# Designing a minibinder against a Dillenia turbinata S-protein homolog

A phenylalanine stands among prolines in the C-terminal tail of our target, an S-protein homolog from Dillenia turbinata. The starting design, a 77-residue minibinder, lies against this tail.

Target sequence: METTLCAMAIVLVFANLGGKAMGDQIQVRIQNQLGEAMNIKIHCQTREKDLGSKVIAKGEEIEWRTISTKQGLPYYCDVEWNEGNGFRFKAFSSSKGGRCQSECFWGIREGGPLLLNQHKGTWDLMPFNPLPV

Starting binder: MPAPLYYIDFSYPEYPGAPPQQYRVAFPDMTLEELEQRREAIRQQLDEEDDEEDRNTLEHNYRIFSLLIARYERRHQ

Predicted complex (target, then binder):
């Protein structure tokens, strides 16, 4: 079995992918942190990728990885619970150096989306748009 | 006992010239100081924000917290 050419090709591919993949991605996590034990319906998407609608119970989360460089598209998430309660927020944007460090960790509360500031250990309220009723 | 959340209903056009749409925002159990601190943080973010969409969102949030503060003050006299 001839493995020499495969090994050389694999090395070139690994070196290229390893450098970009390891340095250019970030994890986004969104957790249901409602004060009451209610489910959240959440739908996150970019203009090119739709993560689908999901229902998460209190304490549950969704997560994905995305490109953190300028080529990455912003992710917008619609969250709702109960009839008429909810908002839309930008869960990721590469154009902002961002408050994220090793990851973007969001908590959804009734008053809006909170982003964990890993340096301060605080949950900071971030911009959001209420959903129309 | 449900959380002492207040909901603020308000009317706002989605974009300039659009008909007003109704919105509802939860009013979390926050002190006046916390509300004012959040509004000031938004004002400071506006000083640094140059993306039009993000500025529009921040201005909308500034209006929301201004309404919450006004409601808080009415409850206190």

All structures and binding effects described here come from computer prediction, and none from laboratory measurement.

The binder's second strand follows the target's Pro130 to Val133, while its second helix covers Pro127 to Pro130. Each mutant is built on the running best and compared with it. Mutations are always in the binder, and the residues they contact belong to the target.

## The strand and helix along the tail

What happens with Y23F in the second strand and D54F in the second helix?

Prediction: The mutant ranks far worse, with no reliable bound pose. Tyr23 originally rests on the target's Pro130, Leu131 and Pro132, and Asp54 forms salt bridges with Lys90 and Lys96. Phenylalanine removes the hydroxyl of one and the charge of the other, and either loss could matter.

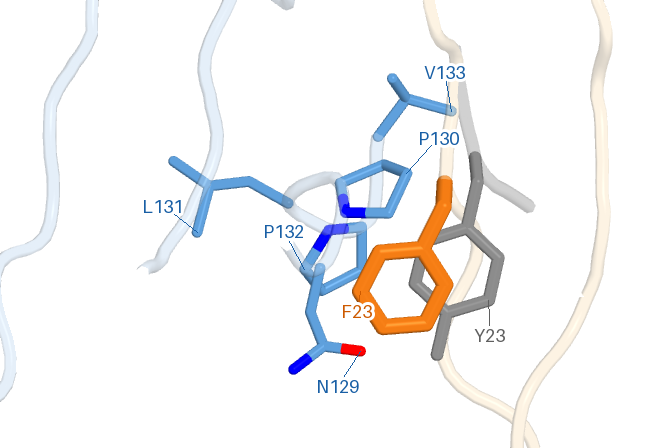
Y23F overlaid on the earlier pose near Pro130 to Pro132, with the old side chain gray, the new one orange and target residues blue. In every panel, a dashed line is a polar contact in that particular model; the text counts only contacts that most of the models share.

How do D9N in the first strand and R63K in the second helix fare?

Prediction: They are predicted to strengthen binding, and this mutant becomes the running best. Neither position holds a steady contact before or after, so the interface offers no explanation.

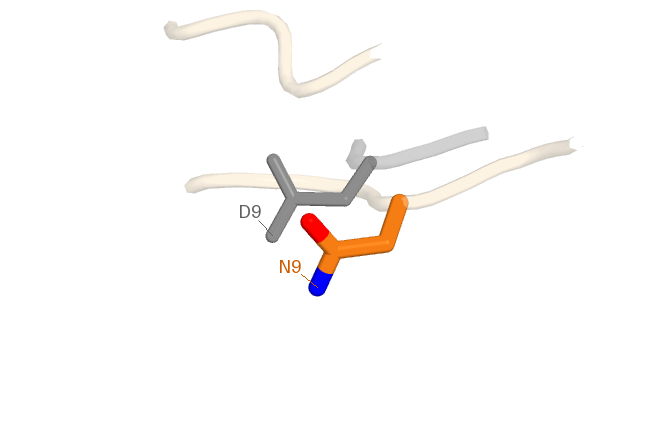
D9N, with no target residue near enough to draw.

What about Y23K in the strand with N61H in the helix?

Prediction: This pair is predicted to be very harmful, leaving no dependable pose. Lysine replaces the ring lying on the target's prolines with a flexible, charged chain. Asn61 touches the target's Phe128 and hydrogen-bonds to its backbone, a geometry that histidine may not reproduce.

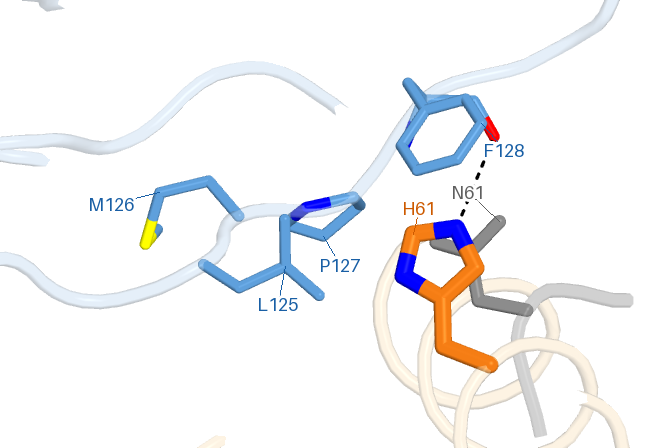
N61H beside the target's Leu125 to Phe128.

## The edges of the site

What follows from R24T in the second strand and P28A in the loop after it?

Prediction: Binding is predicted to weaken greatly, and the binder's placement becomes uncertain. Arg24 only grazes the target's Glu83, Gly84, Asn85 and Val133, while Pro28 leans on Glu110. Losing the positive charge near Glu83 or the proline's stiffness might be responsible.

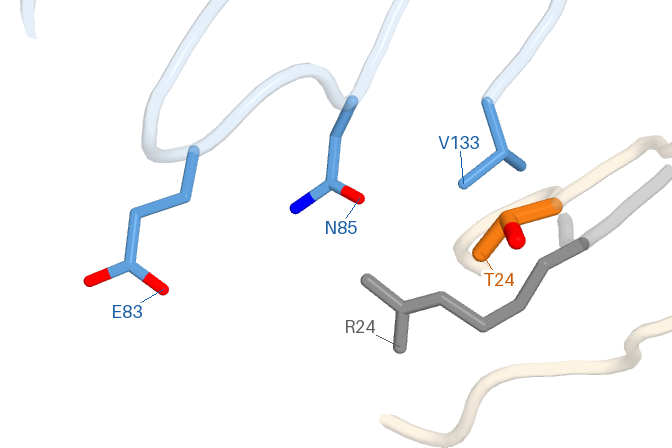
R24T near the target's Glu83, Asn85 and Val133.

And P2L near the N terminus, with E53S in the second helix?

Prediction: They are predicted to be harmless, but bring no gain and are not kept. Pro2's contact with the target's Glu36 and Glu53's light touch on Tyr76 both disappear, suggesting that neither is essential here.

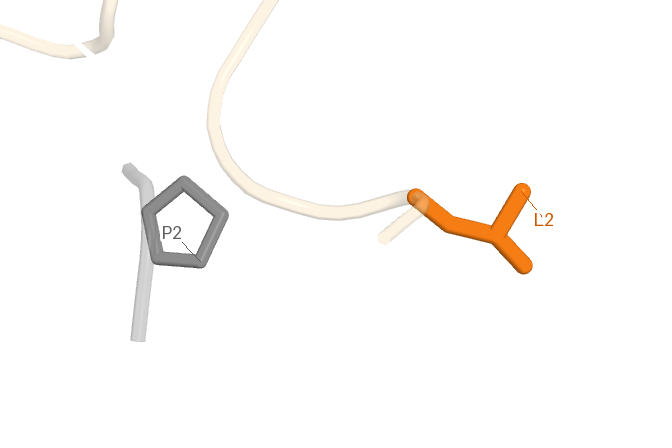
P2L with the old binder overlaid on the new pose and no target residue in range.

Where does R24M, joined by the loop mutation D51E, leave the design?

Prediction: It ranks worse. Methionine still brushes the target's Gly84 and Val133, but no longer Glu83 or Asn85. Glu51 reaches Lys90 and Ser95 as well as Lys96, all lightly. Arginine's charge may be missed, though the mutations are not separated.

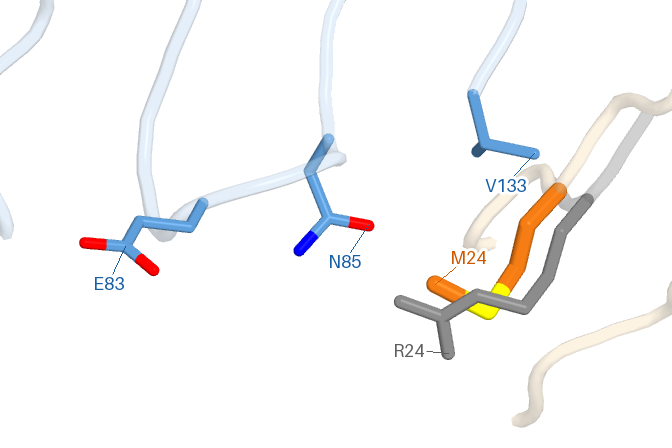
R24M near the target's Glu83, Asn85 and Val133.

## The second helix and its neighbours

What do Q22V in the strand and T57A in the helix do together?

Prediction: The ranking is about unchanged, and the running best stands. Gln22's backbone hydrogen bond to the target's Val133 fades to a faint contact. Thr57 sits on Pro127 and Phe128 and hydrogen-bonds to Asn129, whereas alanine only skims them. Elsewhere the binder gains polar links to Lys90 and Tyr76 but loses some packing on Pro130 and Leu131.

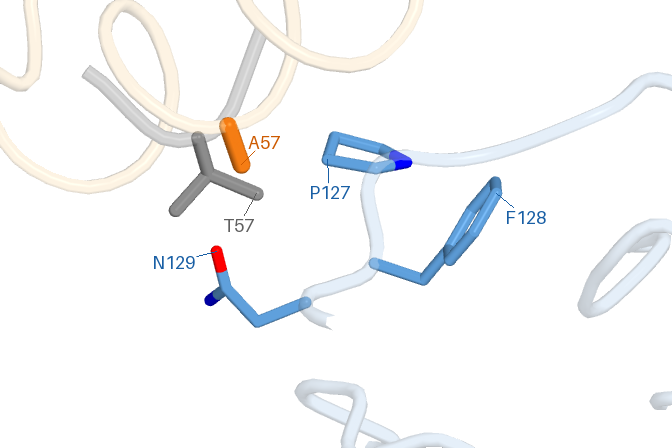
T57A beside the target's Pro127, Phe128 and Asn129.

How does the design respond to P28N in the loop and N61W in the helix?

Prediction: It is predicted to bind far more weakly, without a trustworthy pose. Asparagine loosens the loop that meets the target's Glu110. Tryptophan is much bulkier than Asn61 and may not fit against the backbone of Phe128.

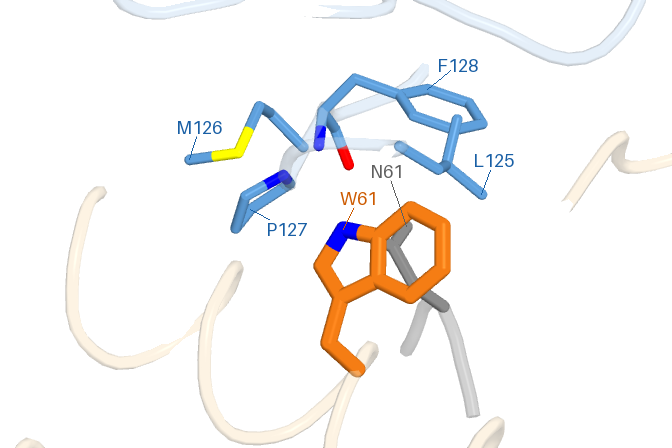
N61W beside the target's Leu125 to Phe128.

What is the effect of Y7H in the first strand and A26I in the second?

Prediction: They are predicted to be harmful. Histidine gives up Tyr7's slight contact with the target's Asn85, and isoleucine presses on that residue more fully than alanine does. Despite new hydrogen bonds elsewhere, the binder's Ile42 and Gln45 both lose hold of the target's Leu125, which may outweigh them.

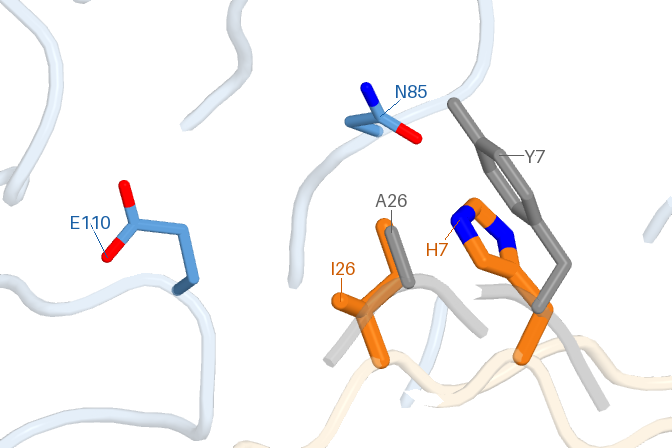
A26I and Y7H near the target's Asn85 and Glu110.

What does T57A do alone?

Prediction: It is predicted to be helpful and joins the running best. Alanine again gives up threonine's hydrogen bond to the target's Asn129 and barely meets Pro127 and Phe128. Meanwhile the binder's Phe10 gains contact with Pro130, Asp51 forms a salt bridge with Lys90, and Glu53 hydrogen-bonds to Tyr76. The smaller side chain may let the helix settle better, and Q22V probably cancelled this benefit earlier.

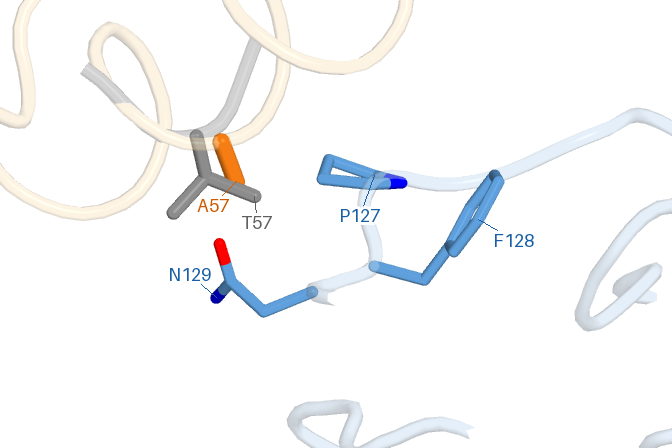
T57A as a single mutation, next to the target's Pro127, Phe128 and Asn129.

## The loop after the second strand and the tail contacts

What comes of F27N and D29R, both in this loop?

Prediction: The mutant is predicted to bind more tightly and becomes the running best. Phe27's packing on the target's Gly111 gives way to a light touch on Glu110, and some contacts with Pro130 and Glu36 vanish elsewhere. Arg29, however, forms a salt bridge with Glu36, where Asp29 had no steady partner. Replacing an acid near this acidic patch plausibly helps, although neither mutation is tested alone.

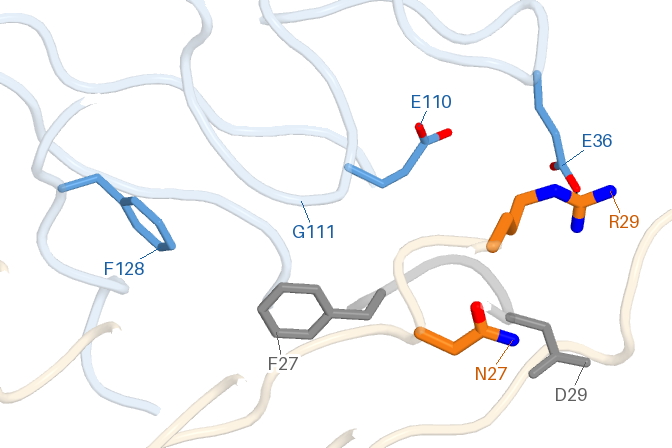
F27N and D29R with the target's Glu36, Glu110, Gly111 and Phe128.

How do Y23Q in the strand and N61D in the helix compare?

Prediction: They rank far worse, and no convincing pose emerges. Glutamine lacks the flat ring that covers the target's Pro130 to Pro132. Aspartate matches asparagine in size, but cannot donate a hydrogen bond to the backbone of Phe128.

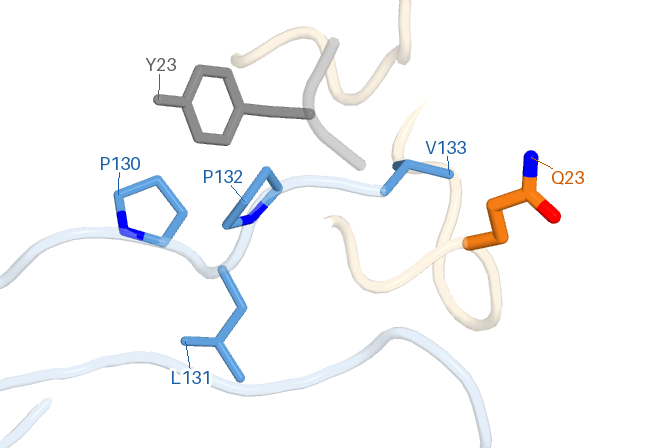
Y23Q overlaid on the earlier pose beside the target's Pro130 to Val133.

What about Q22W and R24I, both in the second strand?

Prediction: Binding is predicted to weaken sharply, with the pose left unresolved. In the running best, Gln22 pairs with the backbone of the target's Val133, and Arg24 now hydrogen-bonds to the backbone of Glu83. Isoleucine's side chain cannot make such a bond, and tryptophan may disturb the pairing.

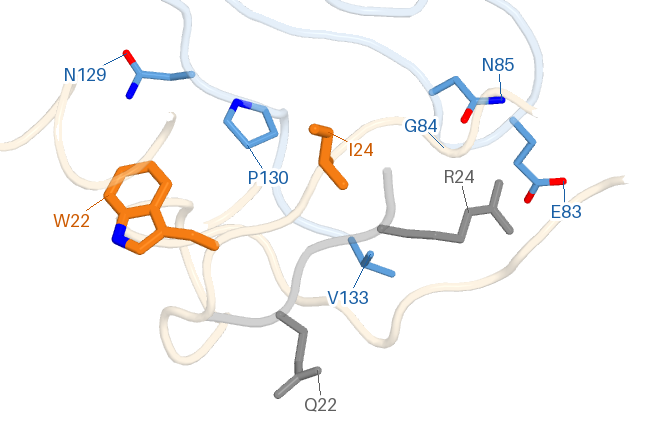
R24I and Q22W overlaid on the earlier pose near the target's Glu83, Asn85 and Val133.

What happens with A57Y and L58W, neighbours in the second helix?

Prediction: They are predicted to be strongly harmful, and the binder finds no reliable placement. Ala57 and Leu58 both nestle against the target's Pro127, where two large aromatic rings probably lack room.

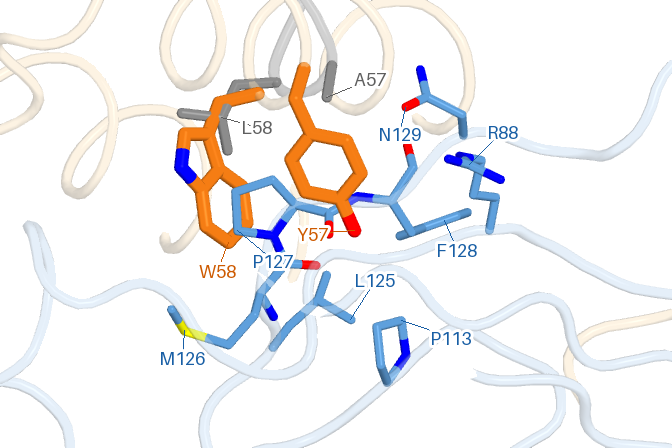
A57Y and L58W overlaid on the earlier pose around the target's Pro127 and Phe128.

## The periphery and the flanks of the tail

How do M1N at the N terminus and L67A in the second helix fare?

Prediction: The mutant ranks about the same and is set aside. Neither position steadily touches the target before or after. The target's Pro130 regains contact with the binder's Val25 and loses it with His60.

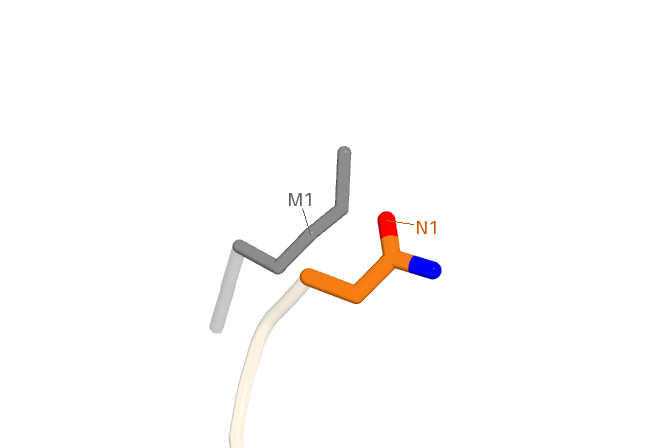
M1N with the old binder overlaid on the new pose and no target residue nearby.

What follows from E14L and R29Y, in two separate loops?

Prediction: They are predicted to strengthen binding, giving a new running best. Leu14 rests on the target's Asn129, where glutamate had no steady contact. Tyr29 trades the salt bridge for packing on both Glu36 and Glu110, so positive charge is evidently not required there. The binder's Val25 also returns to Pro130, and His60 hydrogen-bonds to Asn129. Broader coverage may explain the gain, which could come from either mutation.

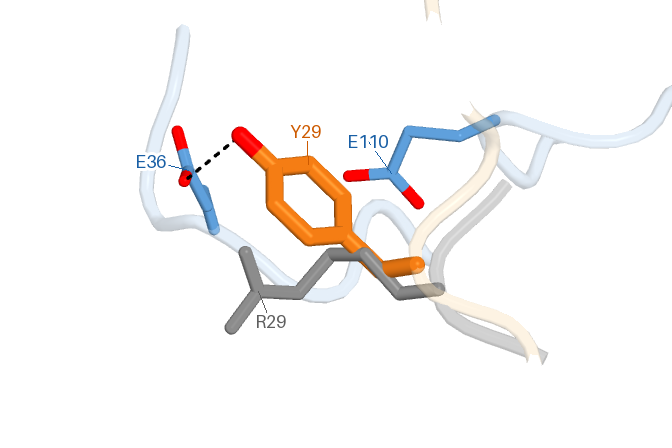
R29Y beside the target's Glu36 and Glu110.

And A26P in the second strand, with Q37E in the first helix?

Prediction: This mutant ranks far worse. Ala26 only brushes the target's Asn85, whereas proline lies against Trp81 and Glu110 in a shifted pose. The binder's Arg38 finds new partners, but contacts with the tail's Asn129, Leu131 and Val133 are lost. Position 37 has no steady contact either way, so a proline-distorted strand is the likelier cause.

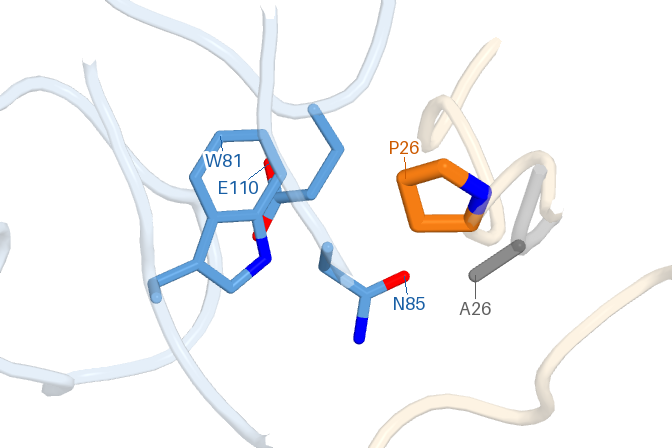
A26P near the target's Trp81, Asn85 and Glu110.

What do Q21R in the strand and I64V in the helix do?

Prediction: Together they are predicted to weaken binding greatly. Gln21 lies on the target's Pro132, but arginine merely grazes Val133. Valine, a carbon shorter than isoleucine, loses Pro130. The binder's Asp54 also leaves Pro127, and His60 loses its bond to Asn129, suggesting a looser grip along the tail.

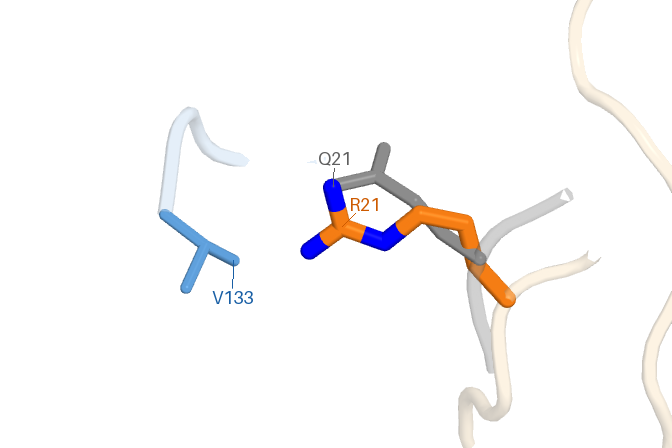
Q21R near the target's Val133, with the old binder overlaid on the new pose.

## What this target wants from a binder

The overall best carries D9N, E14L, F27N, D29Y, T57A and R63K. It ranks far better than the start, and its interface is predicted with confidence.

Final binder: MPAPLYYINFSYPLYPGAPPQQYRVANPYMTLEELEQRREAIRQQLDEEDDEEDRNALEHNYKIFSLLIARYERRHQ

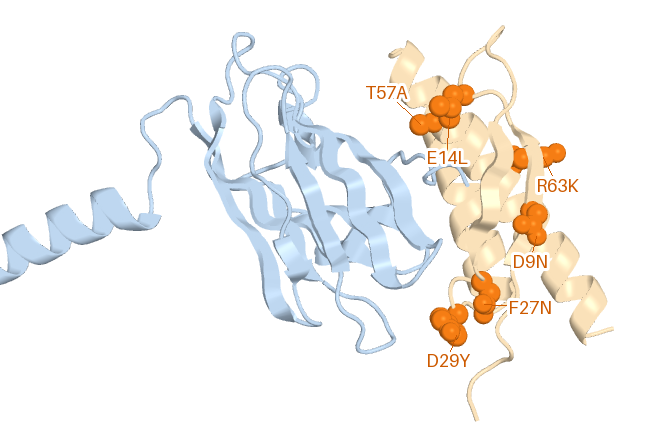
The final complex, with the target pale blue, the binder pale orange and side chains that differ from the start as orange spheres.

The predictions favor a close fit along the target's proline-rich tail. On the binder's strand, that means Gln21 on Pro132, Gln22 paired with the backbone of Val133, and the ring of Tyr23 across Pro130 to Pro132. On the helix, it means a small Ala57 beside Leu58 at Pro127, the amide of Asn61 at Phe128, and hydrophobic Ile64 and Phe65 against Pro130 and Leu125.

Around this core, the favored design keeps acidic Glu49 and Asp54 facing the target's lysines, and places Leu14 on Asn129 and Pro28 and Tyr29 by Glu110.

The predictions discourage bulky rings at binder positions 57 and 58, isoleucine or proline at 26, and replacing Tyr23, Arg24, Pro28 or Asn61. These warnings all come from paired mutations, so each position's share remains uncertain.